Side-chain swaps in a minibinder against a TonB C-terminal domain-containing protein

The target is a TonB C-terminal domain-containing protein from Hymenobacter coccineus.

Target sequence: MGRVAGVAVVPTAPAETATAAQRLAFTVPPNSAVVGAMPAGPTLAPAPVGGLGPLRDQLRREAAEFVPEDAPLKGSVRVRFTVGSDGKFSNLKVVRGLRADYDAEALRLVCEGPSWVPGVAGGRRAALPVELDVVF

Starting binder sequence: MESREERIKRIKREIEIRYRKMLKWNEEFYRLFLEDLREVGGDSAMRKAYTERFLEFVKENLKRFMKYVEEKKKQ

Predicted structure:
Amino acid sequence: MGRVAGVAVVPTAPAETATAAQRLAFTVPPNSAVVGAMPAGPTLAPAPVGGLGPLRDQLRREAAEFVPEDAPLKGSVRVRFTVGSDGKFSNLKVVRGLRADYDAEALRLVCEGPSWVPGVAGGRRAALPVELDVVF
Amino acid sequence: MESREERIKRIKREIEIRYRKMLKWNEEFYRLFLEDLREVGGDSAMRKAYTERFLEFVKENLKRFMKYVEEKKKQ
């Protein structure tokens, strides 16, 4: 469901918006003098296959099923990782923990979660960091 | 000192240049998107993910352009 922030204010459906955006993107008169130098365009963060919404829903369900080793806690674990330009994870770590057992579970859930598509910087696939909260 | 008519012409030209830059960024990113789809092949979940990425890029560019226009209208 990766909802773009501006889609809710657009009068057309997402598919129709995509078609309109494609027309807008490619309705360009010939010009050679305006070719810009790098970097081009906005930076986009890496995205999980299936979208952030479904990922957060999945993480909440799985976190709710976790049986801790000691007294239960409520809270969240923030994990950070880099999605490489090839889509592979690196540097997966906890940057704000709750307790060692919860921290280990959060890392497991992210590691065993969906694939990610690389982020974009300078008009190219780029290795970019992601932070996620796993809510218990 | 810039007259009102000269200011309006300058602002319109600046908006046109920014619009063309947005189109160029979209075109360059569309080429990347086609390469991504070719590499992914028939994996429908990955194809959908890359399609959503392309839509996000175009929408973000449009949003930034609209904000630029709004700021120029305040001048």

All structures and changes in binding described here are computed predictions, not measurements.

The first mutant carries L55V in the binder's second helix, where L55 makes no stable contact with the target. The mutation is predicted to boost affinity. V55 makes none either, but the pose shifts, and binder W25 and L32 now pack against target G122 and R125, respectively. The benefit is probably indirect, arising from how the helices settle. This mutant becomes the working design.

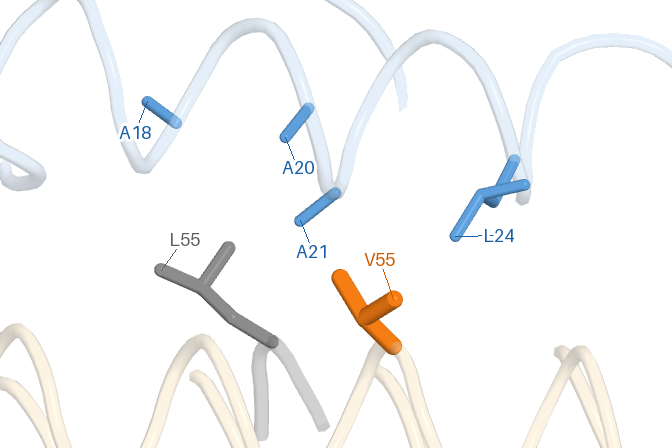
L55V, with the old side chain in gray, the new one in orange and target A18, A20, A21 and L24 in blue. In every panel, a dashed line is a polar contact in that particular model; only those that persist from model to model count as bonds in the text.

The next mutant pairs K48I with F57V. Binder K48 has no lasting target contact, while F57 rests on target P42 and L44. With these swaps, the modelled interaction is severely undermined. No reliable pose emerges, and both are discarded. Valine probably cannot cover the nonpolar surface that the phenyl ring does, although a contribution from K48I cannot be excluded.

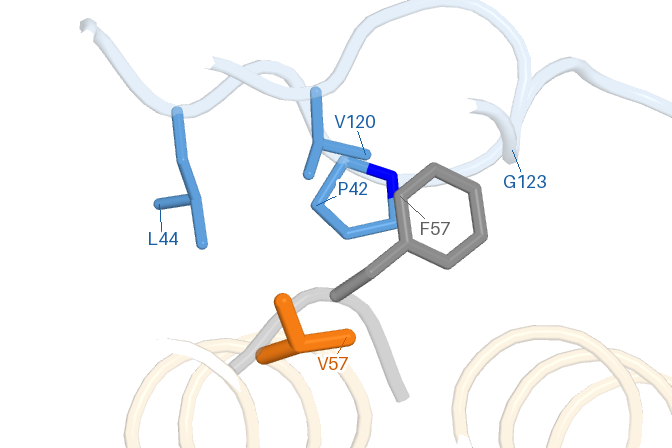
F57V beside target P42, L44, V120 and G123.

Y50L replaces a binder tyrosine that packs against target V117 and P118. The prediction flags a possible affinity loss. The mutant has no dependable pose, and Y50 stays. Leucine is hydrophobic but shorter and not flat, which suggests that this patch needs the reach and broad face of the tyrosine ring.

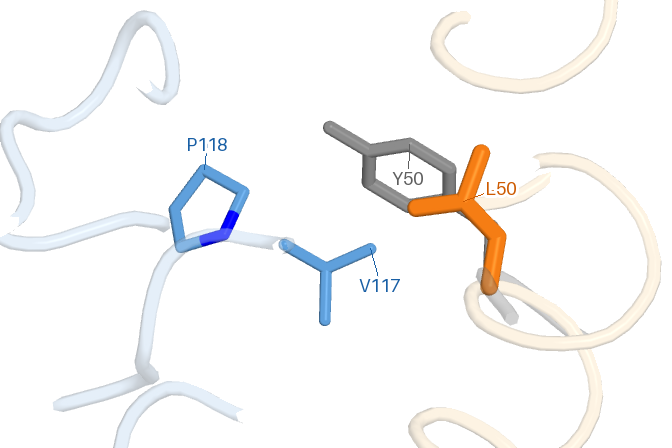
Y50L beside target V117 and P118.

R47K and R53T are tested together. Binder R47 only grazes target T12 and P14, whereas R53 lies along target L44 and hydrogen-bonds to the backbone of A45. The computed outcome for target engagement is a large loss. The binder cannot be placed with confidence, and neither swap is kept. R53T is the likelier cause, since threonine is too short to reproduce arginine's combination of packing and hydrogen bonding, but it is not tested alone.

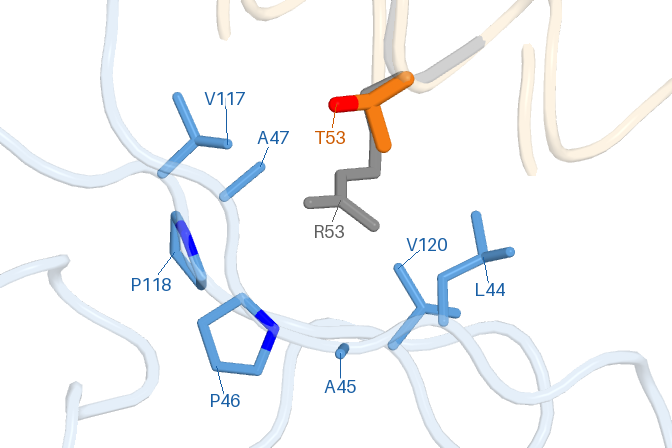
R53T, overlaid on the earlier pose, among target L44, A45, P46, A47, V117, P118 and V120.

Y30F and L37N both alter the first helix. Binder Y30 packs on target G6 and hydrogen-bonds to its backbone, and L37 has no steady partner on the target. The pair is predicted to weaken binding. In the shifted pose, neither new residue holds a contact. Removing the tyrosine hydroxyl may matter, as may introducing asparagine, which suits a helix less well than leucine. The working design is unchanged.

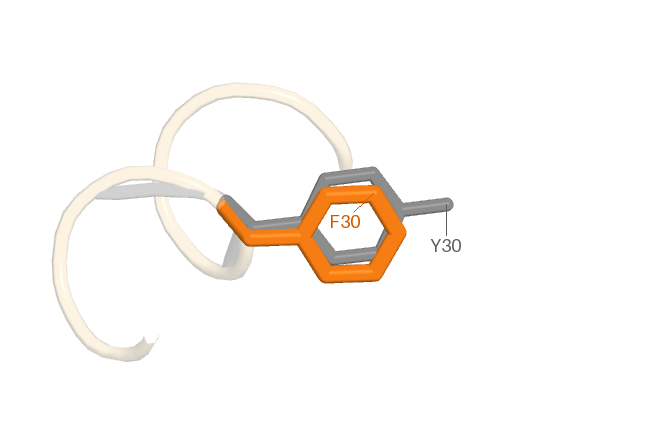
Y30F, with the earlier binder overlaid on the new pose and no target residue close enough to draw.

Another mutant combines E27G and V58A. Binder E27 brushes target A5, and V58 packs against target L24. These mutations compromise predicted affinity. The model settles on no trustworthy pose, so both are dropped. Glycine may loosen the first helix, and alanine offers less nonpolar surface than valine, but their effects cannot be separated.

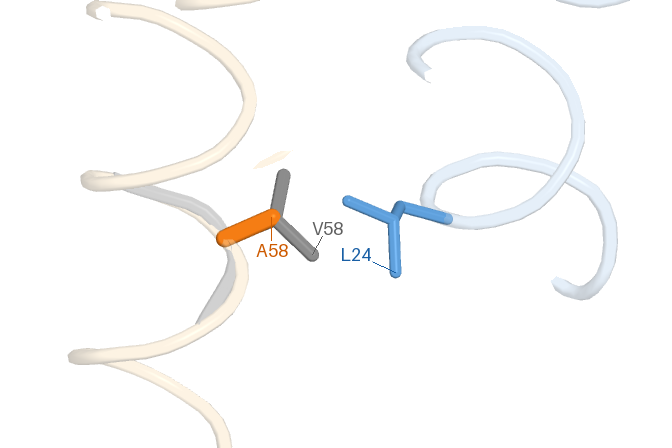
V58A, overlaid on the earlier pose, near target L24.

K21Y changes a binder lysine that lies across target V34, M38 and P39 and hydrogen-bonds to the backbone of A37. The modelled interaction is essentially undisturbed in strength. Y21 keeps that packing and adds target V28, but loses the hydrogen bond. As the pose shifts, binder L23 meets target L24 and binder E60 leaves target P42. The gains and losses appear to cancel, and K21 is retained.

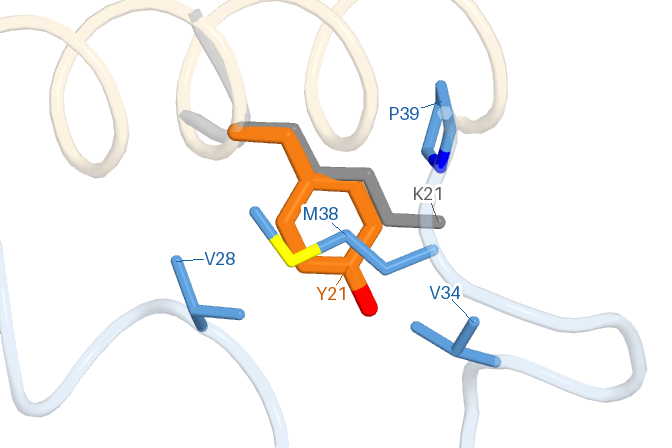
K21Y beside target V28, V34, M38 and P39, with the earlier binder overlaid on the new pose.

E39Q comes with K48D. Binder E39 forms a salt bridge with target R125, while K48 has no regular contact. The model points to a possible drop in affinity. Q39 only skims R125, D48 finds no partner, and the shifted pose separates binder W25 from target G122. Neutralizing the glutamate is a plausible cause, though the charge reversal at position 48 may also count. Neither swap is carried forward.

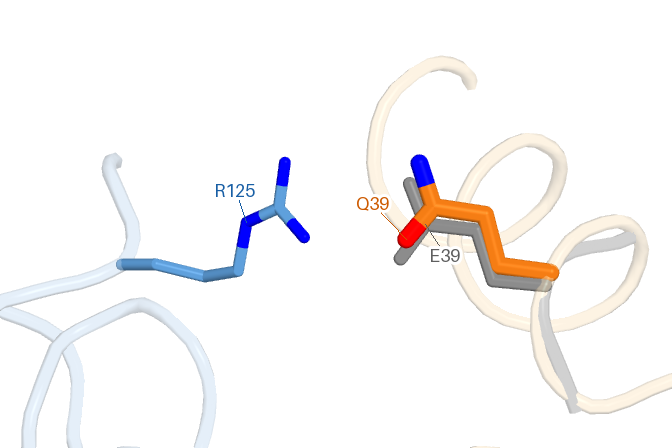
E39Q near target R125, with the earlier binder overlaid on the new pose.

W25Q and R64Q place a glutamine on each helix. Binder W25 covers target M38, G41, G122 and G123 and hydrogen-bonds to the backbone of P39. Binder R64 packs on target P42 and hydrogen-bonds to the backbone of A40. The predicted outcome for engagement is an improvement. The pose adjusts, with Q25 now packing on target A40 and bonding to its backbone while Q64 stays on P42. Slimmer, neutral side chains may fit this loop's exposed backbone more comfortably, although neither swap can be credited alone. Both enter the working design.

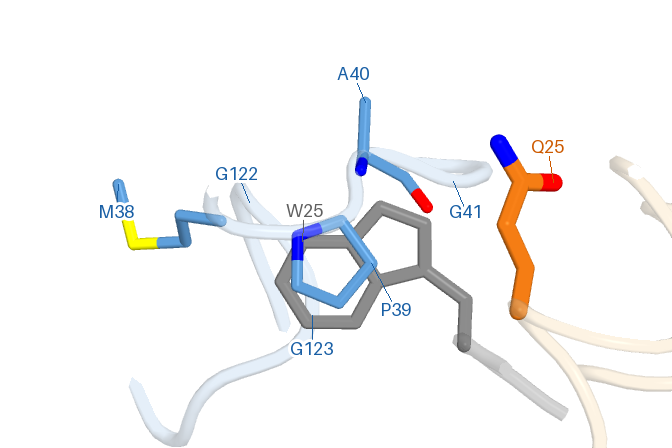
W25Q among target M38, P39, A40, G41, G122 and G123.

L23P is paired with N61S. Binder L23 makes marginal contact with target V28, and N61 sits against target P42. Together, the swaps weaken computed binding. The pose moves, leaving P23 without a stable contact and S61 at the fringe of P42. Proline interrupts helical hydrogen bonding, so distortion of the first helix is the likelier explanation. Both swaps are set aside.

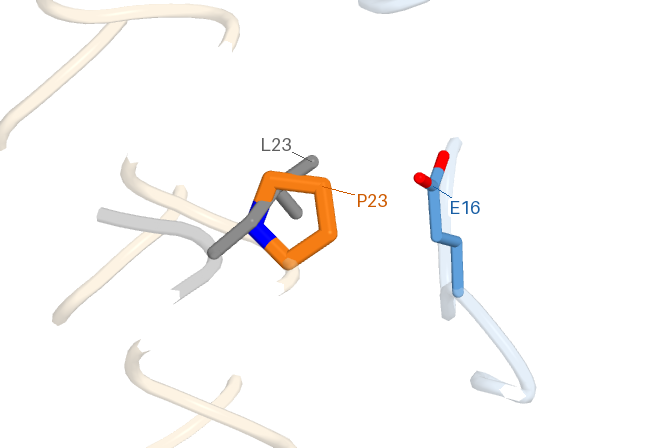
L23P near target E16, with the earlier binder overlaid on the new pose.

Y50H returns to the binder tyrosine that spans target V117 and P118. The mutation is predicted to compromise affinity severely. In a shifted pose, H50 keeps V117 but loses P118. Histidine is aromatic but smaller and more polar. Taken with Y50L, this suggests that the site needs a large, mostly nonpolar ring, and Y50 remains.

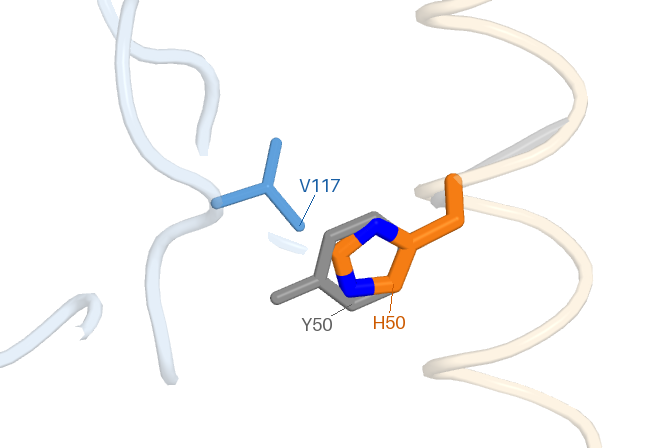
Y50H beside target V117, with the earlier binder overlaid on the new pose.

E27Y and F29L are introduced together. Binder E27 has no persistent contact in the working design, and F29 packs on target V120. The swaps leave the predicted interaction about as strong as before. L29 still reaches V120, and Y27 picks up target A25. With a shift in pose, binder Q25 gains target G41 while binder Q64 loses target P42. Leucine seems an adequate partner for V120, at least alongside Y27, but the pair is not adopted.

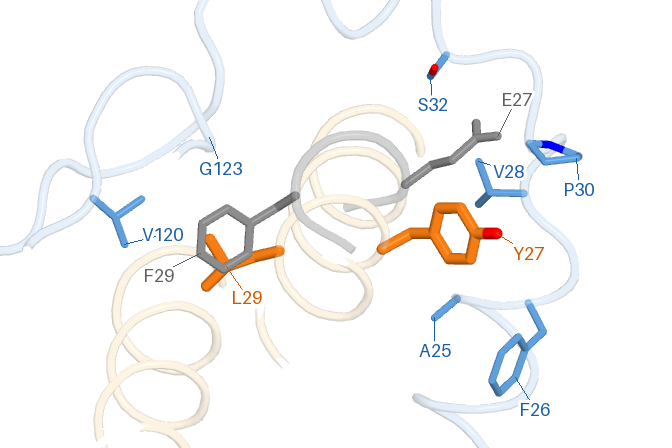
E27Y and F29L near target A25, F26, V28, P30, S32, V120 and G123.

R18A and L32D both fall in the first helix. Binder R18 has no steady target contact, while L32 packs against target R124 and R125. The prediction signals a large affinity gain. The binder adopts a different pose, in which A18 packs on target M38 and D32 only just reaches target R125. Alanine may let the helix approach the methionine, and aspartate may suit the positive charge nearby, although it forms no salt bridge. Their separate contributions are unknown, and both join the working design.

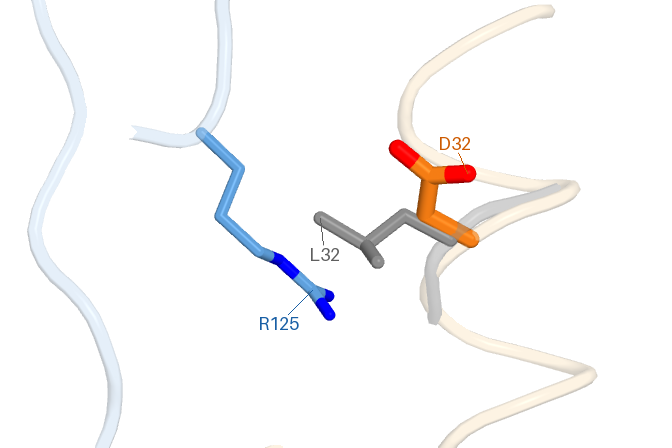
L32D near target R125, with the earlier binder overlaid on the new pose.

E56F replaces a binder glutamate that lies against target L44. The expected outcome for engagement is a loss. F56 still packs on L44, in a shifted pose, and gains no new partner. The contacts do not explain the decline, but a more hydrophobic side chain is evidently not enough to help here. E56 is kept.

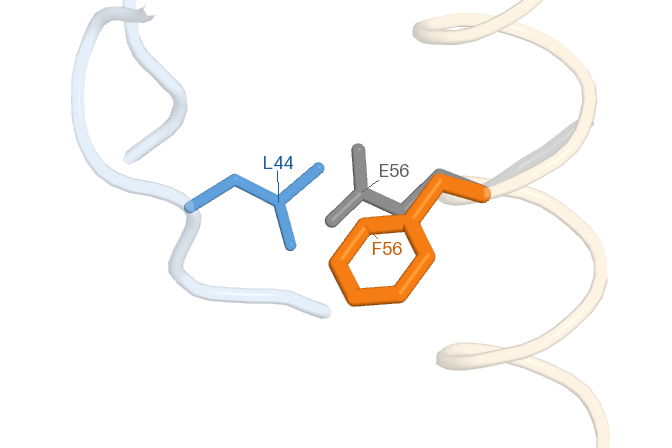
E56F beside target L44, with the earlier binder overlaid on the new pose.

F33D alters a binder phenylalanine that has only glancing contact with target R125. The swap greatly weakens predicted binding. D33 makes no stable contact, and the pose moves so that binder M46 loses target S115 and binder Y50 loses target P118. Because these losses occur on the other helix, F33 probably supports the binder's own packing, a role that a small charged residue cannot fill. The swap is rejected.

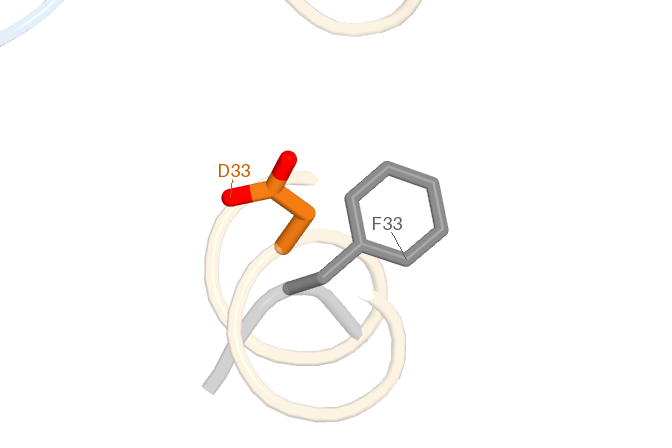
F33D, with no target residue close enough to draw.

Q25L is combined with V40A. Binder Q25 hydrogen-bonds to the backbone of target A40, and binder V40 has no consistent contact. The mutations largely spare computed affinity. L25 gives up the hydrogen bond and packs on target G123, binder position 40 still has no partner, and the shifted pose lets binder E28 form a salt bridge with target R124. The glutamine's bond thus appears replaceable by other contacts. The working design stays as it is.

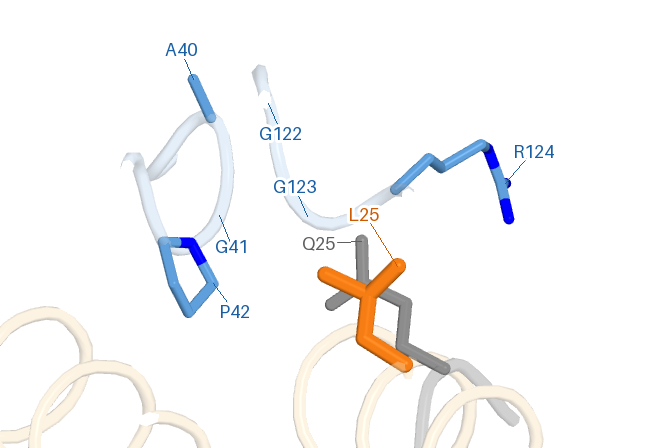
Q25L among target A40, G41, P42, G122, G123 and R124.

E14F accompanies K21V. Binder E14 skirts target M38, while K21 packs on M38 and hydrogen-bonds to the backbone of P39. The modelled interaction is sharply undermined. F14 contacts target V34 and V35, and V21 contacts V35 and M38. In the shifted pose, binder I17 moves from target M38 to V34, binder Q25 switches its backbone bond from target A40 to P39, and binder Y68 loses target A37. A new salt bridge between binder D32 and target R125 does not compensate. The pair probably pulls the helix out of register with the loop. Loss of the lysine's hydrogen bond is unlikely to explain this by itself, since K21Y is tolerated in an earlier design. Neither swap is kept.

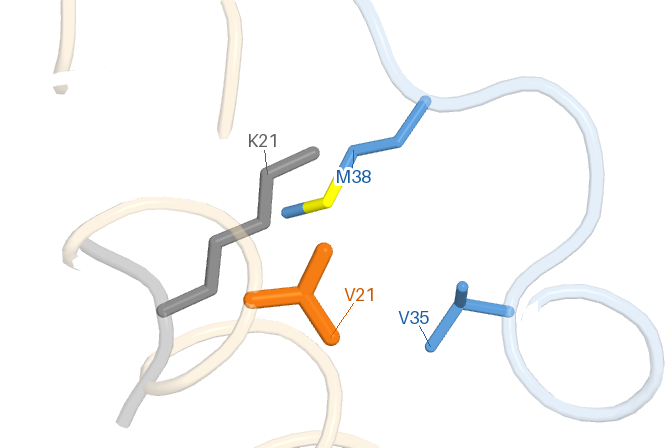
K21V beside target V35 and M38, with the earlier binder overlaid on the new pose.

N61G removes a binder side chain that rests on target P42. The prediction indicates little or no effect on affinity. G61 scarcely reaches P42, but the pose shifts and binder E60 gains target L44. The asparagine's contact seems to be minor or readily offset. With no gain, N61 stays.

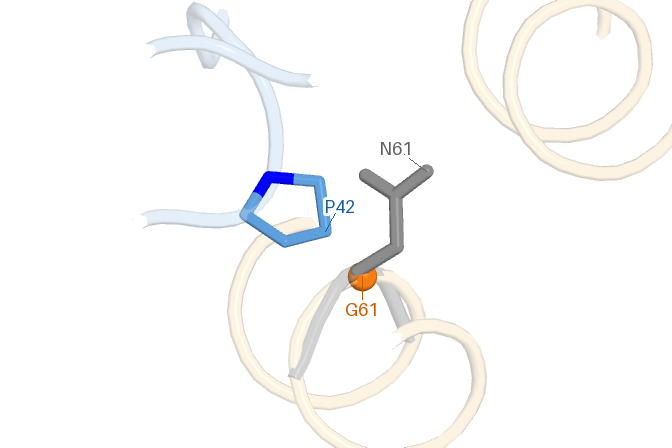
N61G near target P42, with the earlier binder overlaid on the new pose.

N61Q is tested with E71W. Binder N61 packs on target P42, and E71 has no stable contact. The computed outcome for engagement is no appreciable change. Q61 keeps P42, and W71 lies against target V35 and G36. Binder Q25 also gains target G123, and binder E60 gains target N31. These additions, mostly at the rim of the interface, apparently contribute little, and the swaps are not retained.

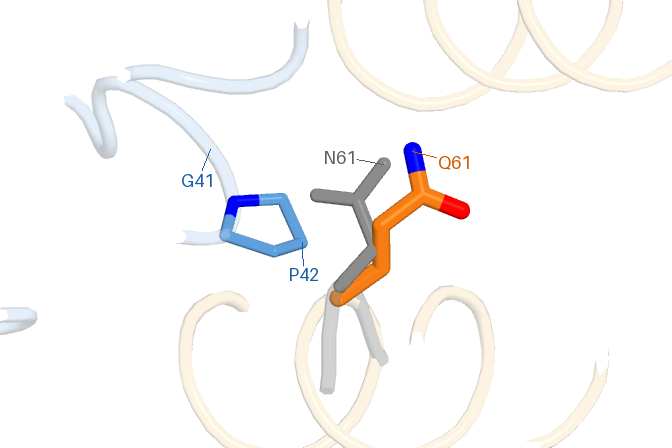
N61Q beside target G41 and P42.

The best design overall carries R18A, W25Q, L32D, L55V and R64Q. Its interface is modelled with confidence, and it is predicted to bind far better than the starting design.

Final binder sequence: MESREERIKRIKREIEIAYRKMLKQNEEFYRDFLEDLREVGGDSAMRKAYTERFVEFVKENLKQFMKYVEEKKKQ

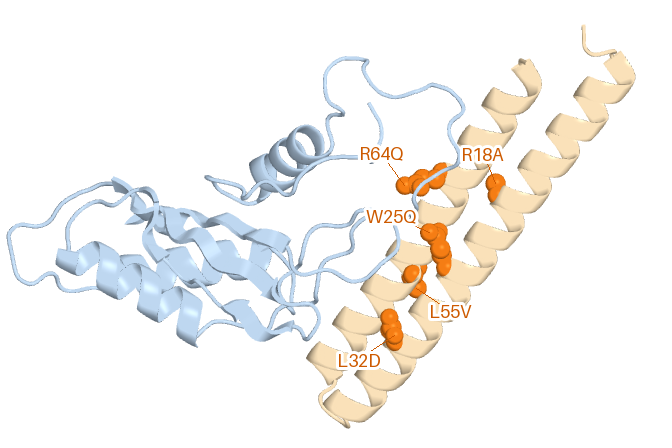
The final complex, with the target in pale blue, the binder in pale orange and side chains that differ from the start as orange spheres.

The predictions favor a binder that lays nonpolar surface against the target's loops, around G36 to V49 and S115 to R125, while hydrogen-bonding to their exposed backbone. The best-supported requirement is a large aromatic ring at binder position 50, covering target V117 and P118. Beside it, the long side chain of binder R53 packs on target L44 and V117 and bonds to the backbone of A45 and P118, while binder F57 covers target P42, V120 and G123. Both appear worth keeping, although each is changed only in a double mutant.

Around target M38, the predictions favor binder I17, a small residue at position 18, a long one at 21, and Y68 from the second helix. Binder Q25 and Q64 suit the backbone of target A40 and G41. A hydrophobic residue at binder position 29 meets target V120, and acidic residues face target R125, with binder D36 forming the salt bridge. Binder positions 25 and 61 tolerate some variety.

The predictions disfavor smaller side chains at binder position 50, and probably at 53 and 57, as well as aspartate in place of F33, phenylalanine at 56 and the pairing of E14F with K21V. Proline or glycine in the middle of the first helix is also suspect. Added hydrophobic bulk at the rim brings no predicted benefit, whereas every retained swap makes a side chain smaller.